Scientist: The target is a toxin from Bacteroidota, with the sequence: MVTKEVVEAFLKEFHQKLKIFSIIFRDDRGKNAQTLAELEITPKYRETVIKEIKVEDYCQGPIVDTLNHMGDMWVFGKDIKGQEVYIKISLGQENTNTICVSFHIAEYKMNYKFKGEKQ

The starting minibinder is: NDDAEAYRLARRFLRRLKEEDGDDDDNGETRNRRASKLWKALKAYGYDSKSPAFFNALLRLFGDQ

Co-folded model of the target and the binder:
């Protein structure tokens, strides 16, 4: 069962790793670049959004990565300029950069398991 | 203490890496490559990658503030 404490531990490690490594964005299909254009935000602002992800933004994960060897993937949602944005991130391998796998406007309403939850 | 020792060692490794590479580009790819090499070097020297001293040394050298 994924608890608030498990998500907090992941985010602590992810944010610590971001202080050492620069995050890499996977944008092979152009969806992340298209999202930047649609929201009229910069790549720098996108990085700021990811650095500010909190446990209350949690939606889904861990999702096992069997193909790309990035490690487990975690899904968060953020409101940017009134649009709900789907963000999927991974720690990457031990000695490598972190990865943003997805950053795009959500296709379906997202569920925030810990938003509004106390203690 | 362990944090200070790890930091001094990491600093020496990074300086030597920069001198040997001759790479003066300051971008995300260069940062990630150097951080990865330094991570590997500290581990090869004997530091546990799960220890606070290991992580704090890298943080002092590459941390964004």
């Amino acid at each position: 069962m994924v608890t608030k404490e498990v998500v907090e531990a992941f985010l602590k490690e992810f944010h610590q790793k971001l202080k050492i490594f620069s995050i890499i964005f996977r944008d092979d299909r152009g969806k992340n670049a298209q999202t930047l254009a649609e929201l009229e935000i910069t790549p720098k602002y996108r990085e700021t959004v990811i650095k500010e992800i909190k446990v209350e933004d949690y939606c889904q994960g861990p999702i096992v990565d069997t193909l790309n060897h990035m490690g487990d993937m975690w899904v968060f949602g953020k409101d940017i300029k009134g649009q709900e944005v789907y963000i999927k991130i991974s720690l990457g391998q031990e000695n490598t950069n972190t990865i943003c796998v997805s950053f795009h406007i959500a296709e379906y309403k997202m569920n925030y398991k810990f938003k509004g939850e106390k203690q | 203490n362990d944090d200070a020792e790890a930091y001094r060692l990491a600093r020496r490794f990074l300086r030597r890496l920069k001198e040997e590479d001759g790479d003066d580009d300051d971008n995300g790819e260069t940062r990630n490559r150097r951080a990865s090499k330094l991570w590997k070097a500290l581990k090869a020297y004997g530091y546990d990658s799960k220890s606070p001293a290991f992580f704090n040394a890298l943080l002092r050298l590459f941390g964004d503030q």

All structures and binding effects here are computed, not measured.

Tell me whether p.Leu58Phe leaves the binder with better or worse predicted binding than the starting design.

Colleague: Worse, so the starting design remains the current lead. Binder position 58, in helix 3, trades a branched aliphatic side chain for a larger aromatic one. Neither design can be placed reliably on the target, so contacts can't explain the difference.

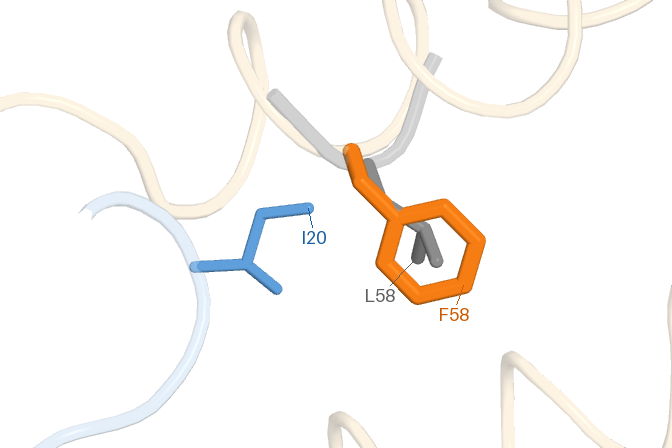
The p.Leu58Phe substitution near target Ile20, with the old side chain in gray, the new one in orange and the target in blue. Only one of the repeated predictions is pictured each time, with dashes for its possible hydrogen bonds; a bond that most other predictions lack is treated as absent in the text.

Scientist: Is p.Gly28Ala harmful or helpful to the complex?

Colleague: Helpful, by a large predicted margin, and this mutant becomes the current lead. The binder now takes a well-defined position, with its Ala28, in helix 2, just brushing target Ser22 and Ile24. So light a contact seems too little to explain the gain. Alanine favors a helix much more than glycine does, so it may steady helix 2 in a shape that fits the target.

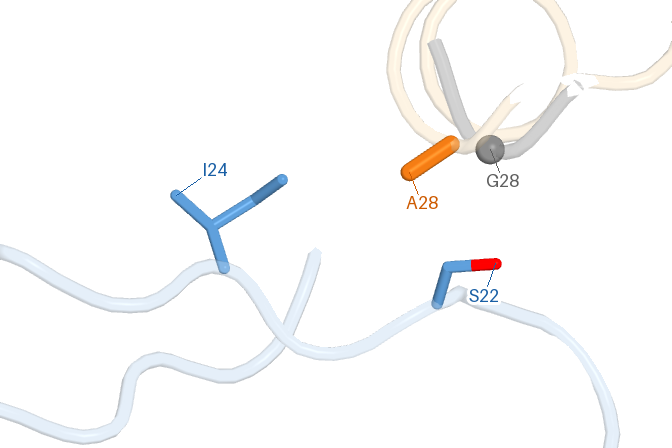
The p.Gly28Ala substitution with target Ser22 and Ile24.

Scientist: Before I put p.Leu58Phe/p.Phe62Asp on the order sheet, does it hurt binding?

Colleague: Yes, predicted binding suffers badly. In the current lead, Leu58 and Phe62 of helix 3 both rest against target Ile20, whereas the mutant has no dependable placement. A charged aspartate probably suits that hydrophobic side chain poorly, and a ring at 58 may crowd it, but the two effects can't be separated here.

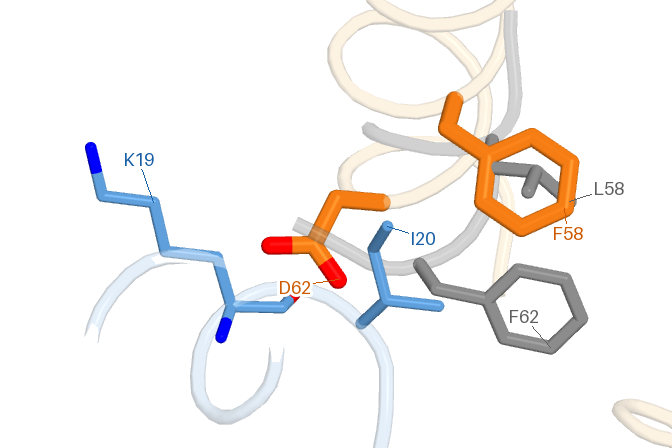
The p.Leu58Phe/p.Phe62Asp mutant laid onto the earlier design's pose, with target Lys19 and Ile20.

Scientist: Is the p.Leu58Gly mutant worse at binding than the current lead?

Colleague: Yes, it's predicted to be far worse. Glycine removes the binder side chain that lies against target Ile20, and no clear binding arrangement remains. The likely costs are lost hydrophobic packing and a more flexible helix 3.

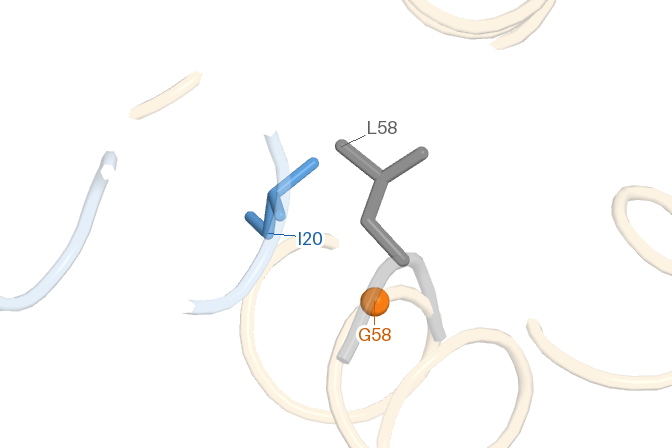
The p.Leu58Gly mutant overlaid on the earlier design's pose, with target Ile20.

Scientist: Does p.Tyr45Lys sacrifice binding strength?

Colleague: No, computed strength is about the same, and the current lead stays. Neither tyrosine nor lysine at this position in binder helix 2 keeps up a contact with the target, which fits the neutral result. Binder Arg31 stops packing against target Ser22, apparently at little cost.

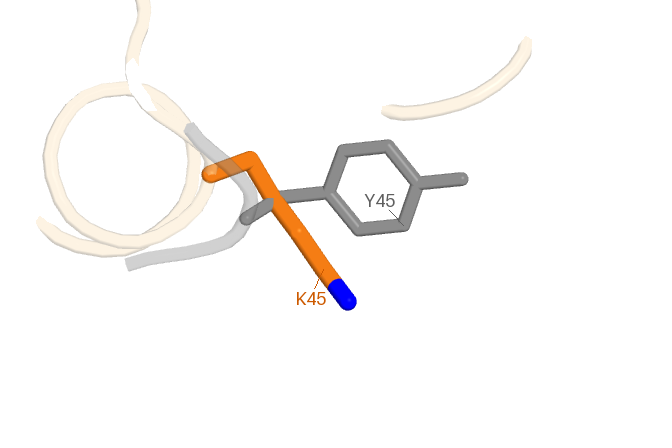
The p.Tyr45Lys substitution, with no target residue close enough to be drawn.

Scientist: What happens to binding when the binder carries p.Tyr45Lys/p.Leu59Ile?

Colleague: Binding is expected to improve, and both substitutions join Ala28 in the current lead. Binder Lys45 still has no lasting target contact. In helix 3, binder Leu59 meets only target Lys19, while Ile59 reaches both Lys19 and Ile20. Binder Arg31 gives up its hydrogen bond and packing with target Ser22. Since p.Tyr45Lys alone is neutral, the gain probably comes from isoleucine, whose branch nearer the backbone may fit this patch better.

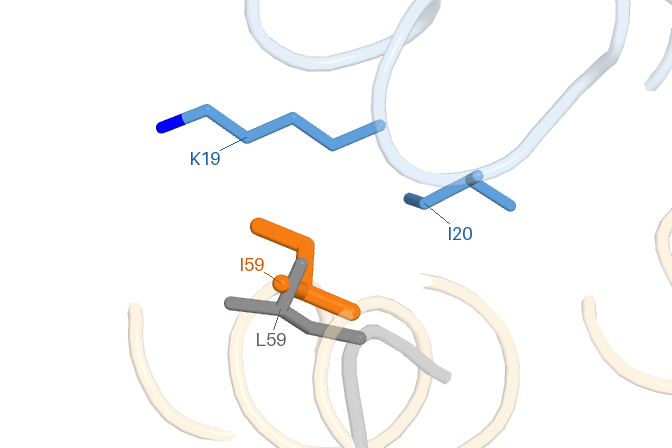
The p.Leu59Ile substitution with target Lys19 and Ile20.

Scientist: Tell me whether p.Arg31Met binds better or worse than the current lead.

Colleague: Much worse, according to the prediction. Arg31, in binder helix 2, hydrogen-bonds to the backbone of target Lys19 and Ile20. Methionine is also long and flexible but can't donate those bonds, and the mutant finds no convincing position. That suggests arginine's polar tip anchors the binder.

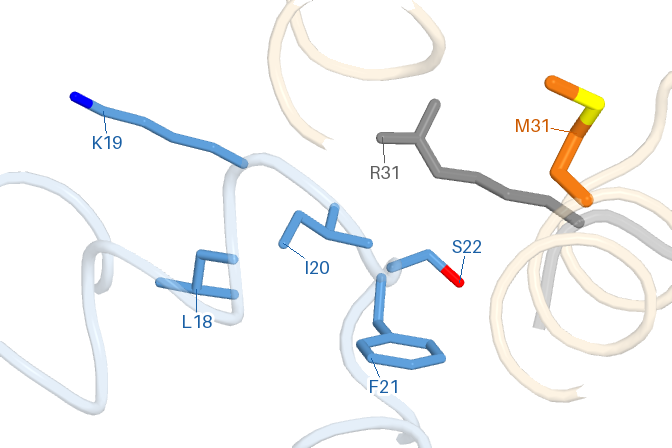
The p.Arg31Met substitution with the target stretch from Leu18 to Ser22.

Scientist: Is p.Trp39Met harmful or helpful to the complex?

Colleague: Neither; it's modelled as roughly neutral and isn't carried forward. Trp39, in binder helix 2, lies against target Phe21, Glu94 and Asn95, and methionine retains Phe21 and Asn95. Elsewhere, binder Lys50 gains a salt bridge with target Glu94, and binder Phe55 meets target Lys19. In exchange, binder Arg31 loses its bonds to the target backbone, and binder Lys40 leaves target Asn95. These shifts may cancel out, with methionine supplying enough hydrophobic surface.

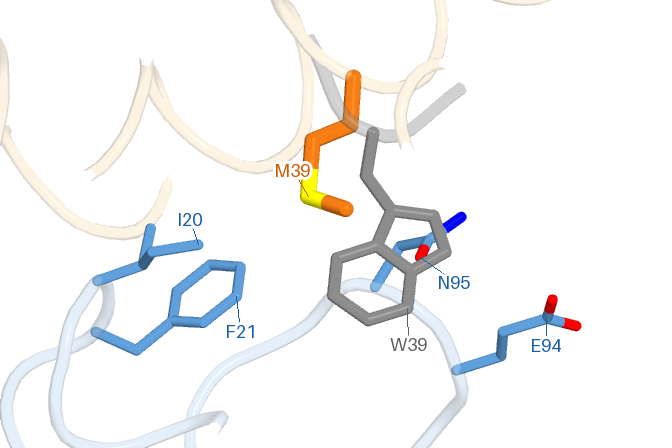
The p.Trp39Met substitution with target Ile20, Phe21, Glu94 and Asn95.

Scientist: Before I order p.Ala28Gln, does it hurt binding?

Colleague: Yes, computed binding falls sharply. Binder Ala28 only grazes target Ser22 and Ile24, while glutamine presses against Ser22. Binder Arg31 loses its bond to the backbone of target Ile20, and binder Asn32 loses its packing with target Ser22 and Asn97. Binder Ser36 gains a hydrogen bond to target Asn95 and binder Lys43 meets target Glu94, but these evidently don't compensate. The longer side chain may push this end of helix 2 out of place.

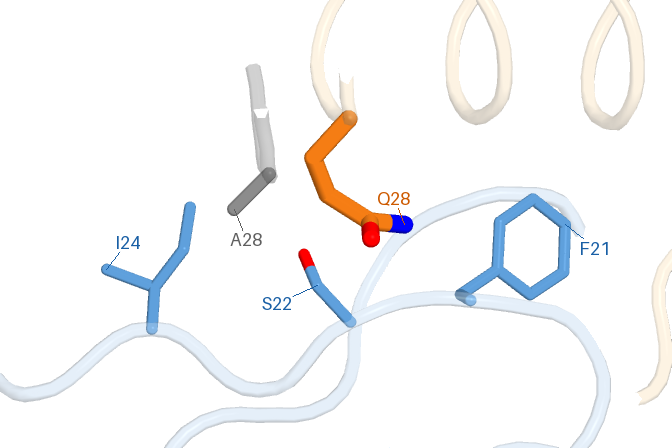
The p.Ala28Gln substitution with target Phe21, Ser22 and Ile24.

Scientist: Is the p.Asn32Leu/p.Trp39Phe mutant worse at binding than the current lead?

Colleague: Yes, far worse in the prediction, and its placement is uncertain. Asn32, in binder helix 2, nestles among target Phe21, Ser22 and Asn97 and hydrogen-bonds to the Ser22 backbone, which a leucine side chain can't do. Phenylalanine at binder position 39 offers a smaller ring to target Phe21, Glu94 and Asn95. Because methionine is tolerated there, I suspect position 32, though this mutant doesn't isolate it.

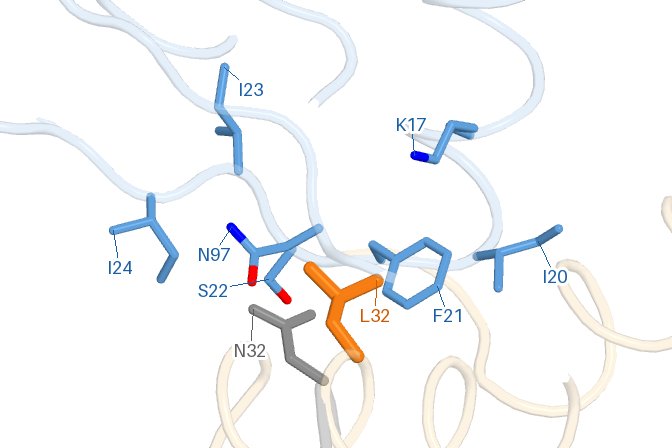
The p.Asn32Leu substitution laid onto the earlier design's pose, with target residues including Phe21, Ser22 and Asn97.

Scientist: Does p.Asn32Trp sacrifice binding strength?

Colleague: Yes, a great deal of predicted strength goes, and the binder has no reliable position. A bulky indole probably can't fit where asparagine sits among target Phe21, Ser22 and Asn97, or reproduce its bond to the backbone.

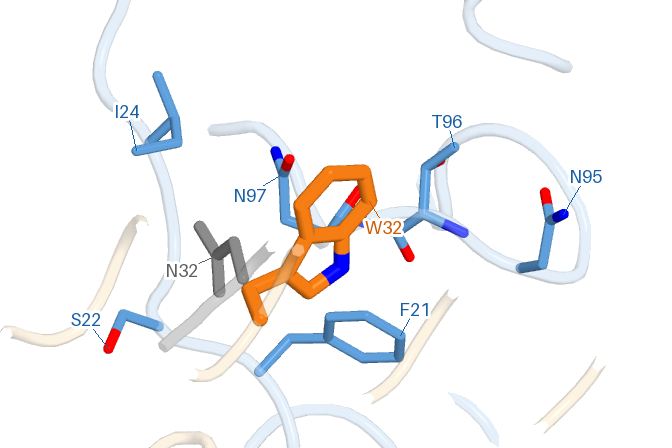
The p.Asn32Trp mutant overlaid on the earlier design's pose, with target residues including Phe21, Ser22 and Asn97.

Scientist: What happens to binding with p.Lys40Thr/p.Phe62Glu?

Colleague: It's expected to deteriorate severely. In binder helix 2, Lys40 rests against target Asn95, and threonine hydrogen-bonds to it instead. In binder helix 3, Phe62 covers target Ile20, whereas glutamate hardly reaches it or target Lys19. Binder Arg31 also loses its bonds to the target backbone. Swapping a hydrophobic ring for a charge is a plausible cause, but threonine may contribute too.

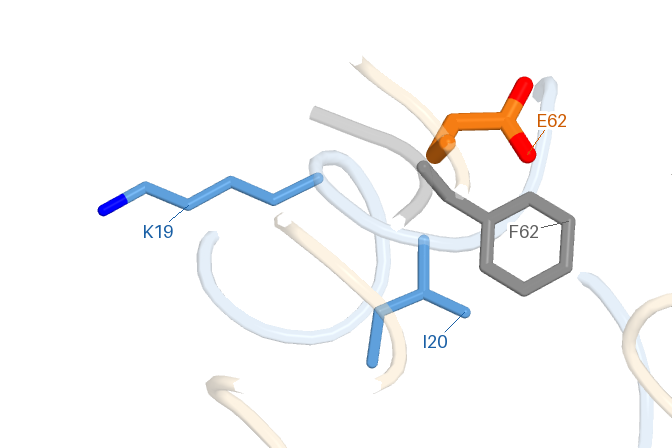
The p.Phe62Glu substitution with target Lys19 and Ile20.

Scientist: Tell me whether p.Arg31Phe leaves binding better or worse than in the current lead.

Colleague: Far worse, as modelled, with no well-defined complex. Phenylalanine has bulk but no side-chain donor for the backbone of target Lys19 and Ile20. As with methionine, hydrophobic surface seems unable to replace arginine's hydrogen bonds.

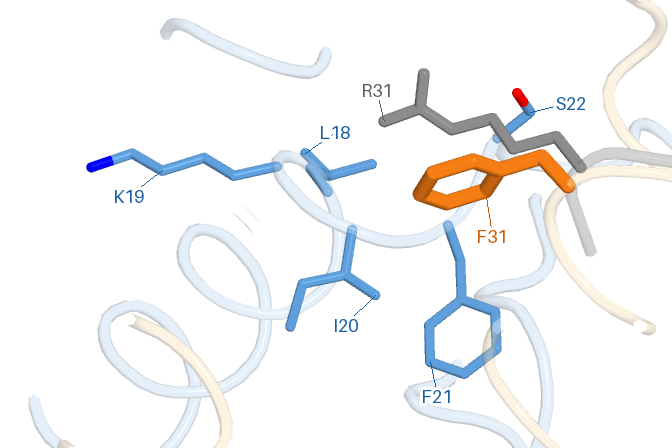
The p.Arg31Phe mutant laid onto the earlier design's pose, with target Leu18 through Ser22.

Scientist: Is p.Asn32Asp harmful or helpful to the complex?

Colleague: Harmful, the prediction says. Aspartate keeps asparagine's packing against target Phe21 and Ser22 and its bond to the Ser22 backbone, and even adds hydrogen bonding to that serine. But it loses target Asn97, and binder Lys40 loses target Asn95. The similar shape probably preserves the placement, while the site seems to prefer a neutral amide to a carboxylate, which is costlier to pull out of water.

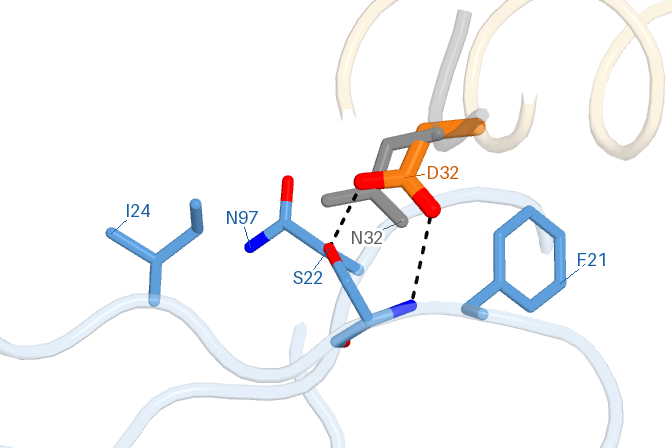
The p.Asn32Asp substitution with target Phe21, Ser22, Ile24 and Asn97.

Scientist: Before p.Arg31Val/p.Leu58Ile goes on the order sheet, does it hurt binding?

Colleague: Yes, predicted binding suffers greatly, and the mutant can't be placed with confidence. Valine can't make the bonds from binder Arg31 to the backbone of target Lys19 and Ile20, and isoleucine reshapes a binder side chain that leans on Ile20. Given the other mutants at 31, losing arginine could be enough, so p.Leu58Ile can't be judged separately.

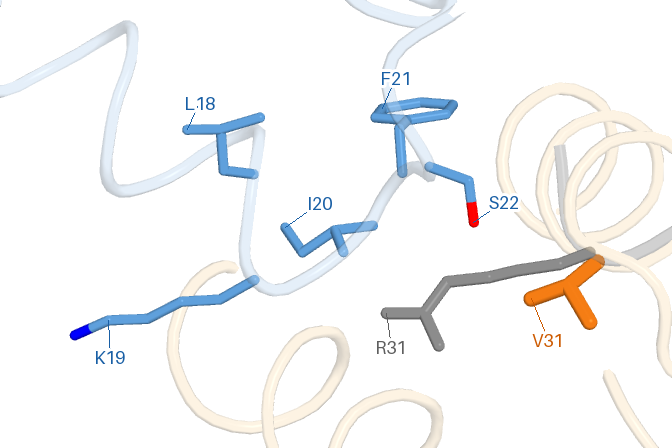
The p.Arg31Val substitution overlaid on the earlier design's pose, with target Leu18 through Ser22.

Scientist: Is the p.Phe55Arg mutant worse at binding than the current lead?

Colleague: No, it's predicted to be better, and it becomes the current lead. Phe55, in binder helix 3, lies against target Gln16 and Ile20. Arginine trades that packing for a salt bridge with target Glu13 and a hydrogen bond to target Gln16. This stretch of the target helix is polar, so a long, positive side chain probably complements it better than a ring.

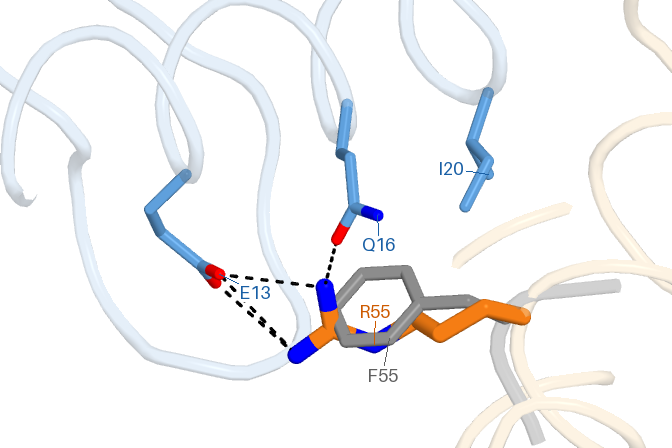
The p.Phe55Arg substitution with target Glu13, Gln16 and Ile20.

Scientist: Does p.Arg31Glu sacrifice binding strength?

Colleague: Yes, computed strength drops steeply, and no trustworthy arrangement remains. Binder Arg31 presumably donates its bonds to the backbone carbonyls of target Lys19 and Ile20. Glutamate would face those oxygens with a negative charge and nothing to donate.

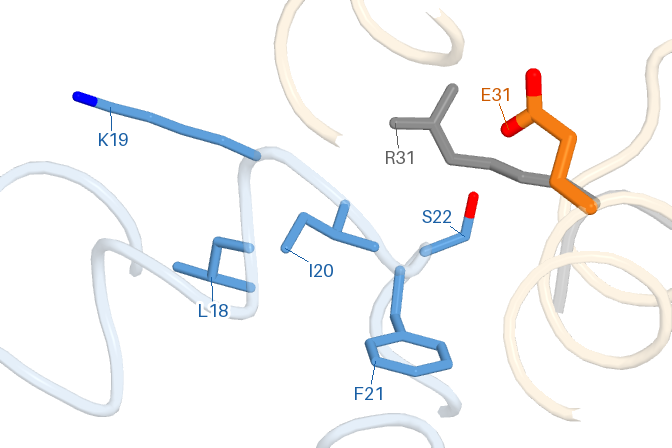
The p.Arg31Glu mutant laid onto the earlier design's pose, with target Leu18 through Ser22.

Scientist: Which design ranks best overall?

Colleague: The p.Gly28Ala/p.Tyr45Lys/p.Phe55Arg/p.Leu59Ile mutant, which has a confidently modelled interface and is predicted to bind far better than the start. Its sequence is: NDDAEAYRLARRFLRRLKEEDGDDDDNAETRNRRASKLWKALKAKGYDSKSPAFRNALIRLFGDQ

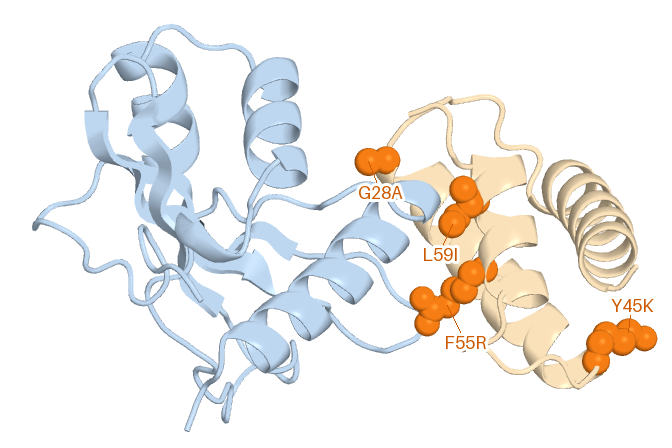
The whole final complex, with the target in pale blue, the binder in pale orange and the side chains that differ from the start as orange spheres.

Scientist: What does this target want from a binder?

Colleague: On binder helix 2, the predictions favor polar side chains that grip the target's backbone: arginine at 31 for target Lys19 and Ile20, and asparagine at 32 for target Ser22. They favor a small, helix-forming alanine at 28. Binder Ala35 and Trp39 cover target Phe21, with methionine about as good at 39. Binder Ser36 and Lys40 meet target Asn95, while target Glu94 takes a salt bridge from binder Lys43 and hydrogen bonds from binder Trp39 and Ser49, though most of these supporting contacts aren't tested individually.

On binder helix 3, they favor hydrophobic Leu58, Ile59 and Phe62 around target Ile20, and arginine at 55 facing target Glu13 and Gln16. Binder position 45 accepts tyrosine or lysine.

In the binder, the predictions argue against glycine or glutamine at 28, hydrophobic or acidic residues at 31, bulk or negative charge at 32, and glycine or phenylalanine at 58. Acidic residues at 62 also look unfavorable, though that rests only on mutants with paired substitutions.